Scientist: A lone arginine stands out among the leucines, isoleucines and methionines of this largely helical site. The target is a DUF2730 domain-containing protein from Rhodobium orientis, and the binder is a 79-residue minibinder.

Target sequence: MMLDEFKTWVGTIGGGLGAVSVVYTWLTSRSATNAAELQKHSELLTETTRRVDAIEGEMRHLPDKDTVHKMELAMAEIRGELGQMSASAQATQRTVQRIEAHLLDKEK

Starting binder: MLDKIEEITDLIEEMGKSSQDEKHLETLLTILGGLGPLVPQVAALDPSAAKFAEKVGKKIAKVEVKVEKKKAKVKHNNS

In silico complex, binder last:
Amino acid sequence: MMLDEFKTWVGTIGGGLGAVSVVYTWLTSRSATNAAELQKHSELLTETTRRVDAIEGEMRHLPDKDTVHKMELAMAEIRGELGQMSASAQATQRTVQRIEAHLLDKEK
Amino acid sequence: MLDKIEEITDLIEEMGKSSQDEKHLETLLTILGGLGPLVPQVAALDPSAAKFAEKVGKKIAKVEVKVEKKKAKVKHNNS
């Protein structure tokens, strides 16, 4: 239904305070978009790690233990790389949060 | 990470060639079924590897066909 969108739209068209509201909305919209992209990347890392765990579980059912060991070593390298990516993503999120906090503090 | 997925796929291919157990061949197909979706997930995390991801995905598909054929052959020999 379009009625709820109409109410939001009318607020955007408003009078002299609209310029301040537009700048604030623009700044928060850009920040929310960056946060959504970081969250999507983090969710992809989590899902990918979960799939790696599931595959390792299936390998335990195989009889050739020497070959399984080689496969497990390869999986451990994949898991190590995912861990490094996760740590980097968390550091990026903290940096973005500090920048956002600094920008909001300057706008006081 | 894609090079390690390719290495695992090669090891599965080797096990599929030597296996005479239908149950173990089914397990290999299950692992390949998990590796298939892993490839685009890894490529999304590292877009610079998109071309190599296509190669690895094609190899997984080829190995799946080989293991399925071996499973059918082993099933026939066991009946």
């Amino acid at each position: 239904m379009m009625l709820d969108e109409f109410k939001t739209w009318v607020g955007t068209i408003g009078g002299g305070l609209g310029a301040v509201s537009v700048v604030y909305t623009w700044l928060t919209s850009r920040s929310a978009t960056n946060a959504a992209e970081l969250q999507k990347h983090s969710e992809l890392l989590t899902e990918t790690t979960r799939r790696v765990d599931a595959i390792e579980g299936e390998m335990r059912h195989l009889p050739d233990k020497d070959t399984v060991h080689k496969m497990e070593l390869a999986m451990a390298e994949i898991r190590g790389e995912l861990g490094q990516m996760s740590a980097s993503a968390q550091a990026t999120q903290r940096t973005v949060q500090r920048i956002e906090a600094h920008l909001l503090d300057k706008e006081k | 990470m894609l090079d390690k997925i390719e290495e695992i796929t090669d090891l599965i291919e080797e096990m599929g060639k030597s296996s005479q157990d239908e149950k173990h061949l089914e397990t290999l197909l299950t692992i390949l079924g998990g590796l298939g979706p892993l490839v685009p997930q890894v490529a999304a995390l590292d877009p610079s590897a998109a071309k190599f991801a296509e190669k690895v995905g094609k190899k997984i598909a080829k190995v799946e066909v080989k293991v399925e054929k071996k499973k059918a052959k082993v099933k026939h020999n066991n009946s």

Colleague: That arginine is the target's R51. Every structure here, and every gain, loss or tie, is computed rather than measured. Replacements are always in the binder, and the residues they touch belong to the target.

Scientist: In binder helix 2, T30 touches E58, L38 touches R51 and V52, and L45 meets the target's H41, L44, L45, T48 and M85. Which way would T30Y/L38D/L45F move binding?

Colleague: Sharply downward, by prediction, with no reliable placement of the binder. Aspartate may suit the nonpolar V52 poorly, but the two new rings could also crowd the interface.

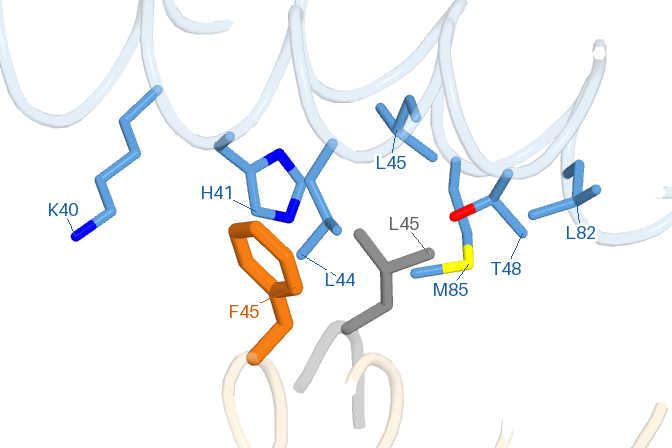
L45F near target H41, L44, L45, T48 and M85, with the old side chain gray, the new orange and target residues blue. The close-ups each come from a single predicted structure, whose polar contacts are dashed; the text follows the consensus of the predictions, so the two can differ.

Scientist: Binder M1 rests on I78, E81, L82 and M85, while E7 grazes A74 and A44 grazes L44. Is M1L/E7I/A44V a stronger or weaker candidate?

Colleague: Weaker, the prediction suggests, and its position is uncertain. Leucine may lack methionine's reach, though the replacements can't be separated.

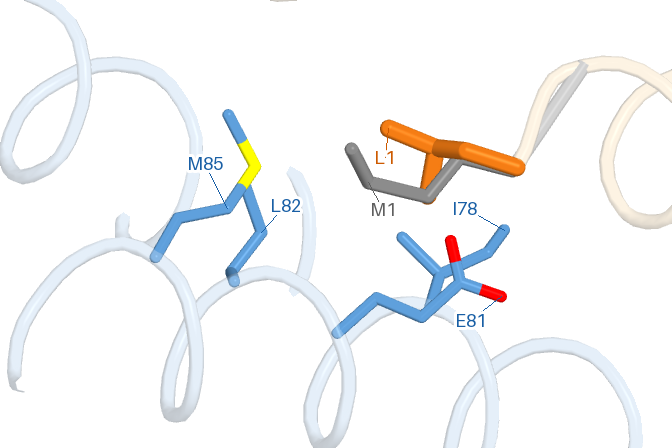
M1L near target I78, E81, L82 and M85.

Scientist: In helix 2, T27 contacts L62, L35 contacts I55 and P37 contacts R51. Is binding better after T27G/L35A/P37E?

Colleague: No, it's predicted to be worse, without a dependable arrangement. Glycine and alanine offer less packing surface, and glycine may loosen the helix.

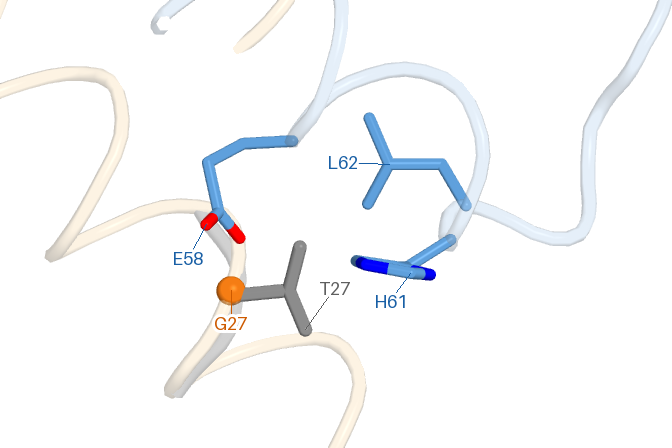
T27G near target E58, H61 and L62.

Scientist: L11, in helix 1, lies against T67, K70 and M71. L38 meets R51 and V52, and V42 brushes T48. Does L11V/L38Y/V42I compromise recognition?

Colleague: Yes, severely in the model, which finds no convincing complex. Valine may be too short or tyrosine too bulky.

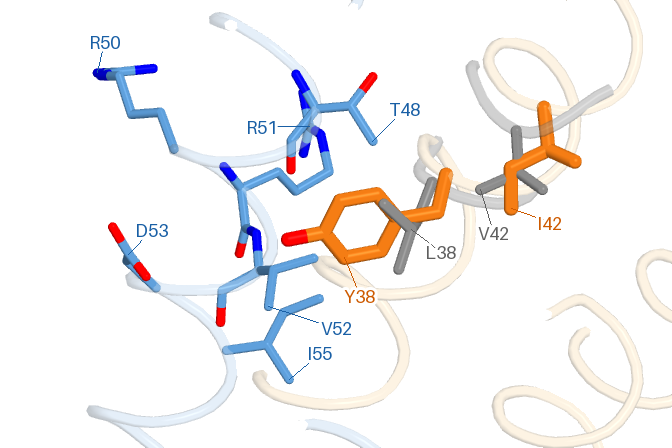
L38Y and V42I near target T48, R51, V52 and I55.

Scientist: P37 touches R51. Q41 rests on L44 and T48 and hydrogen-bonds to E47 and R51, while E64, in helix 3, has no lasting contact. Where would P37I/Q41E/E64Q take binding?

Colleague: Upward, by prediction, making this the best design so far. I37 still touches R51, and E41 forms a salt bridge with it while keeping L44 and T48. That pairing, or a steadier helix without proline, may outweigh E41's proximity to the negative E47. Elsewhere, M1 loses its backbone hydrogen bond to E81, and L35 loses I55.

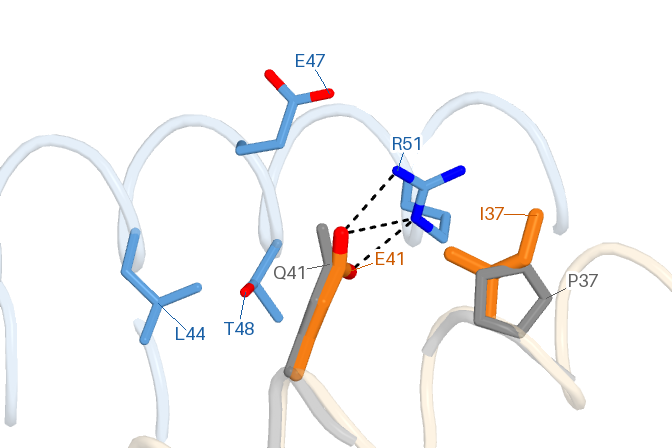
Q41E and P37I near target L44, E47, T48 and R51.

Scientist: K4, in helix 1, lies against A74, E77 and I78, with a salt bridge to E77. E7 grazes A74, and the loop residue D21 has no regular partner. Would adding K4Y/E7K/D21S strengthen or weaken the candidate?

Colleague: Strengthen it, the model suggests, so this becomes the best design so far. Y4 keeps the same neighbors without the salt bridge, K7 and S21 make no lasting contact, and M1 regains its hydrogen bond. The ring may cover A74 and I78 better, though its contribution isn't isolated.

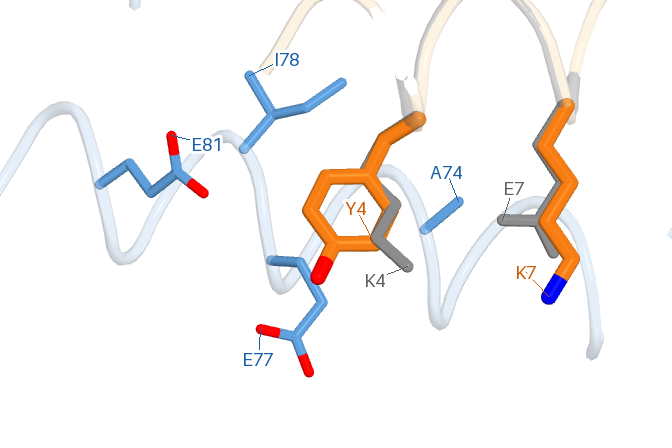
K4Y and E7K near target A74, E77, I78 and E81.

Scientist: H24, in helix 2, touches P63 in the target's loop. Is binding better after H24D?

Colleague: Not better; it's predicted to be about the same, so H24 stays. Aspartate also touches P63, suggesting that this contact doesn't require a ring.

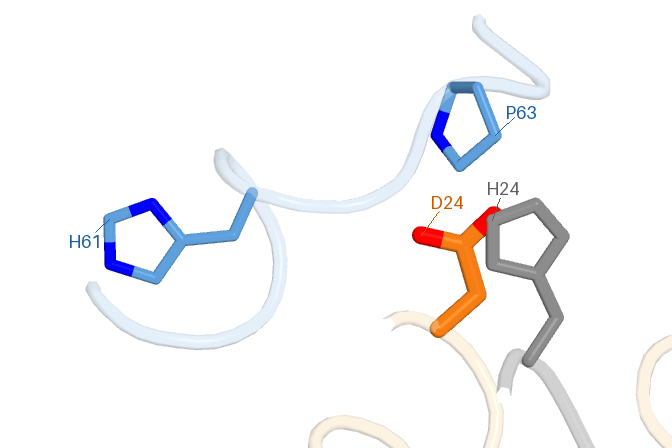
H24D near target H61 and P63.

Scientist: I8, in helix 1, nestles among M59, M71, A74 and M75. L11 meets T67, K70 and M71, and L29 has no steady partner. Does I8M/L11N/L29Q harm recognition?

Colleague: Yes, predicted recognition suffers badly, and no trustworthy placement emerges. Polar asparagine may be a poor partner for M71, and flexible methionine may fill I8's space less snugly.

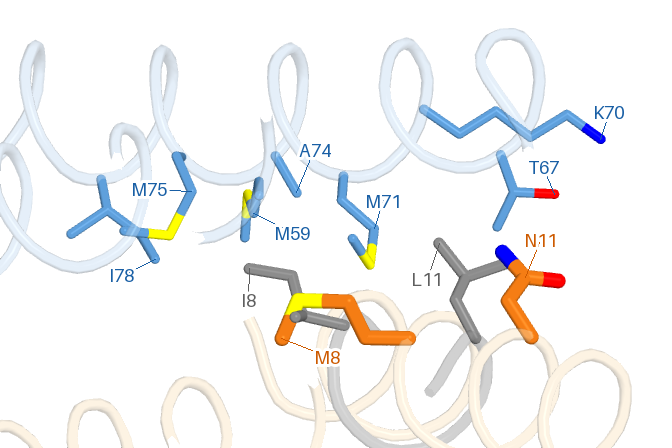
I8M and L11N near target M59, T67, K70, M71, A74 and M75.

Scientist: L38 now touches R51, V52 and I55, while its helix-mates E26 and L29 make no sustained contact. In what direction would E26V/L29G/L38I move binding?

Colleague: Far downward, as computed. I38 keeps those neighbors, but the binder shifts: I31 loses L62, its L45 loses T48, and E41 leaves E47's vicinity. Isoleucine's branching close to the backbone could alter the fit, or glycine could destabilize helix 2.

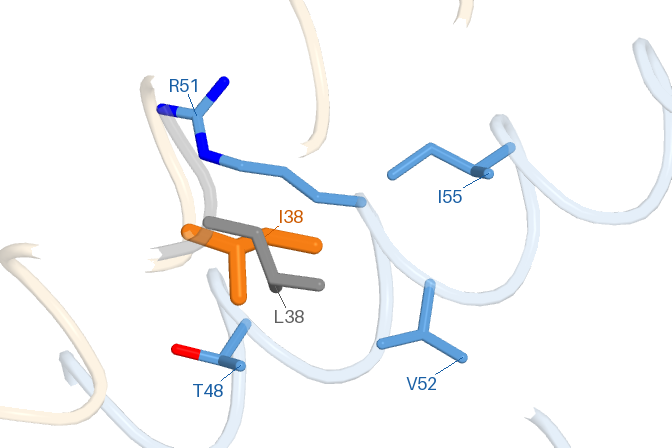
L38I near target T48, R51, V52 and I55.

Scientist: Y4 covers A74, E77 and I78, I5 skims I78, and L11 meets T67, K70 and M71. Would Y4M/I5S/L11W be stronger or weaker?

Colleague: Weaker, going by the prediction. M4, S5 and W11 all retain their predecessors' partners, so the contacts don't explain the decline.

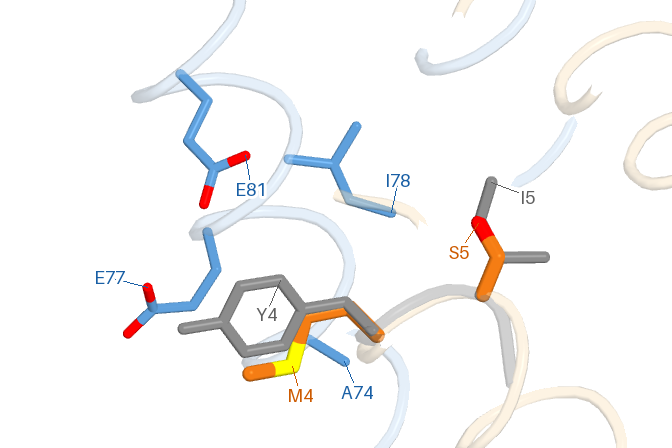
Y4M and I5S near target A74, E77, I78 and E81.

Scientist: With L11 on that same patch, I37 on R51 and Q64 lacking a partner, is binding better after L11F/I37Y/Q64I?

Colleague: No, it's expected to be much worse, and the binder's location is unresolved. Either ring might fit poorly where a branched side chain sits.

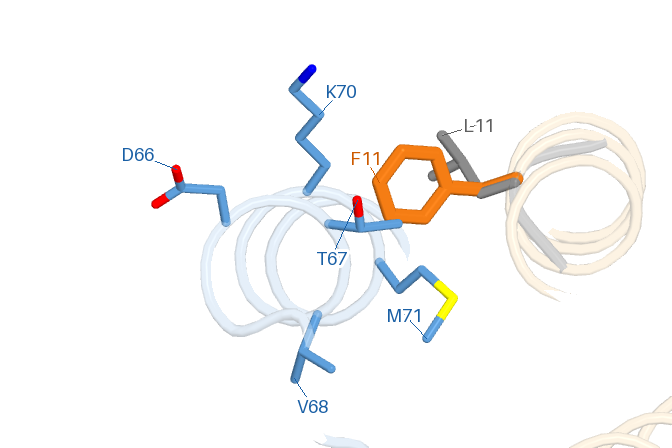
L11F near target T67, K70 and M71.

Scientist: Does L11A/L29P/L38M compromise recognition? L11 lies by M71, L38 spans R51, V52 and I55, and L29 has no stable contact.

Colleague: Yes, heavily, by prediction, leaving no credible complex. Alanine offers little to pack against M71, proline may kink helix 2, and methionine may not match leucine's shape. Any could contribute.

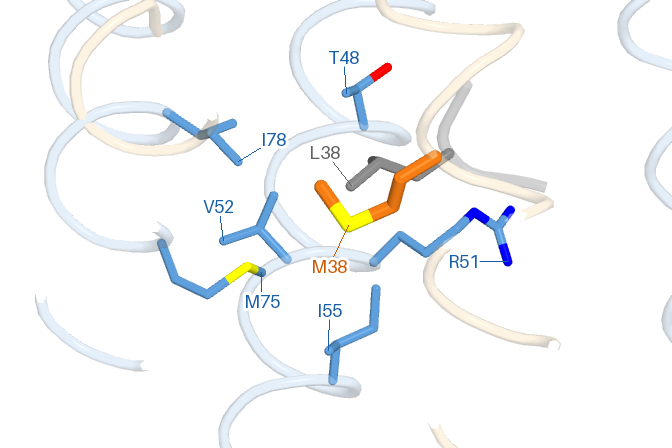
L38M near target R51, V52 and I55.

Scientist: P40, in helix 2, makes no consistent contact with the target. Would P40E move binding at all?

Colleague: Upward, in the model, giving the new best design so far. E40 has no consistent contact either, so the effect may be indirect. Proline lacks the backbone hydrogen used in helical bonding, and replacing it could steady the stretch carrying L38 and E41.

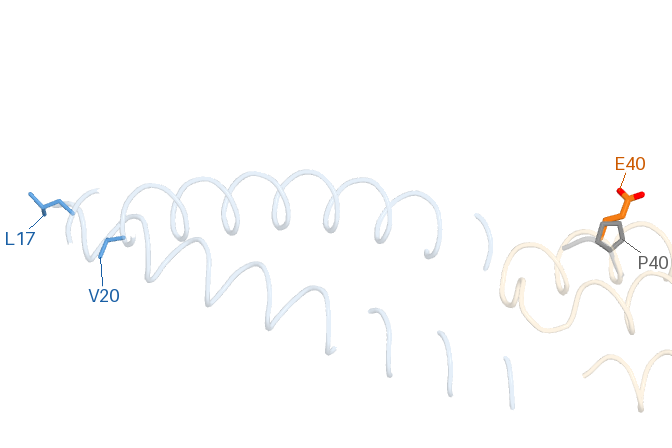
P40E with target L17 and V20.

Scientist: I31, also in helix 2, sits against E58, M59 and L62. Is I31Q a stronger or weaker candidate?

Colleague: Far weaker, the prediction says, with no secure placement. This replacement stands alone, so the effect is its own. A polar amide probably can't substitute for isoleucine's hydrophobic packing against M59 and L62.

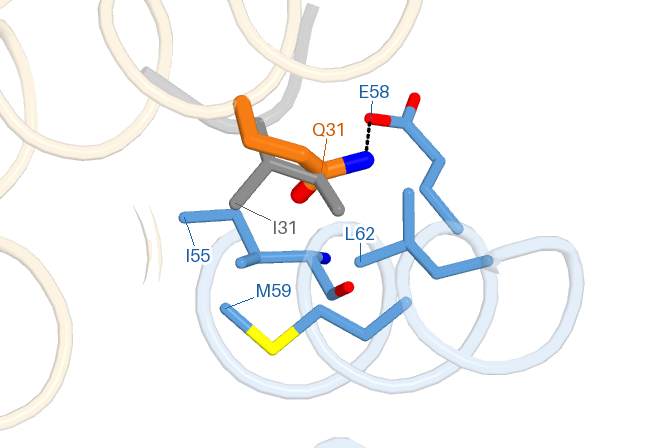
I31Q near target I55, E58, M59 and L62.

Scientist: H24 touches P63, while K17 and E26 have no regular partners. Is binding better after K17A/H24D/E26Q?

Colleague: Predicted binding is essentially unchanged, so these aren't kept. D24 preserves the P63 contact, and A17 and Q26 gain no partners, consistent with tolerant positions.

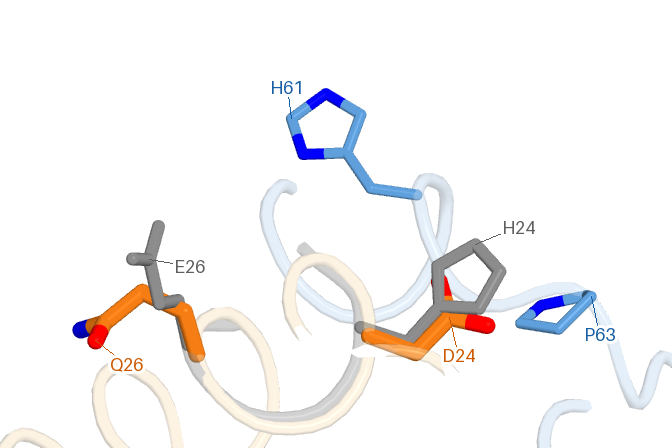
H24D and E26Q near target H61 and P63.

Scientist: Q20, in a loop, and V42, in helix 2, currently have no steady contact, and H24 still meets P63. Does Q20E/H24D/V42A compromise recognition?

Colleague: No, modelled recognition is about the same, and the best design so far stands. D24 touches P63, while E20 and A42 stay unengaged. Binder D3 approaches the like-charged E81 and M1 stops packing against it, apparently at little net cost.

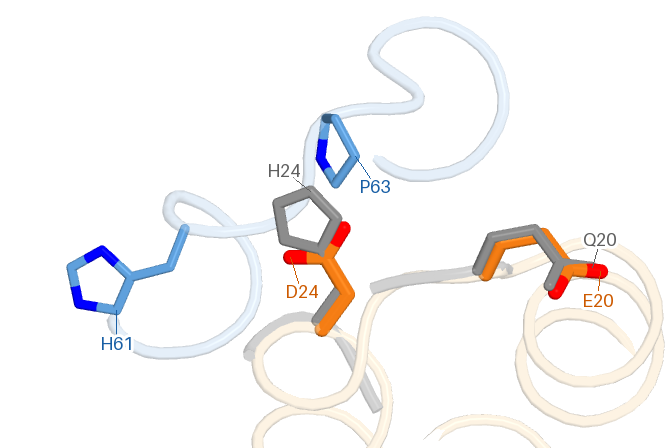
H24D and Q20E with target H61 and P63.

Scientist: Which design is best overall?

Colleague: The one carrying K4Y/E7K/D21S/P37I/P40E/Q41E/E64Q. It is predicted to bind far better than the start, with a confidently modelled interface.

Final binder: MLDYIEKITDLIEEMGKSSQSEKHLETLLTILGGLGILVEEVAALDPSAAKFAEKVGKKIAKVQVKVEKKKAKVKHNNS

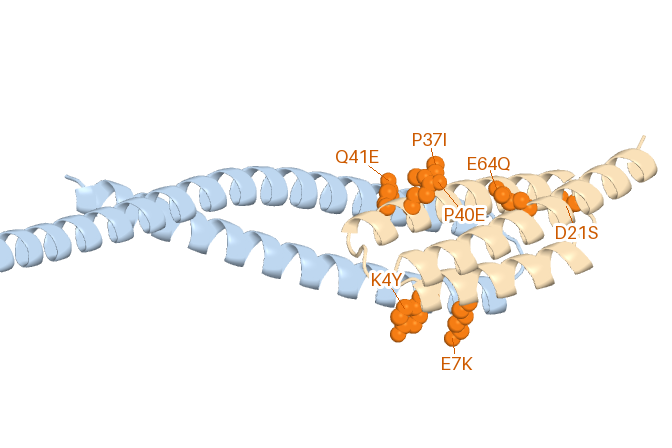
The final complex, with the target pale blue, the binder pale orange and side chains that differ from the start as orange spheres.

Scientist: What does this target want from a binder?

Colleague: The predictions favor hydrophobic packing along two binder helices. I31 against target M59 and L62 has the clearest support. Binder I8, L11, I12 and M15 gather around target M71, L38 covers V52 and I55, and M1 and L45 hold the site's outer reaches. Every variant replacing L11 or L38 fares worse, though always alongside other replacements, so leucine is the safer choice at both.

They also favor glutamate at binder position 41, facing target R51, with isoleucine at 37, and tyrosine at 4 over A74 and I78, although these gains come in groups. Glutamate beats proline at 40 on its own, and position 24 accepts histidine or aspartate. The things to avoid appear to be polar side chains at the hydrophobic contacts and, less certainly, glycine or proline within helix 2.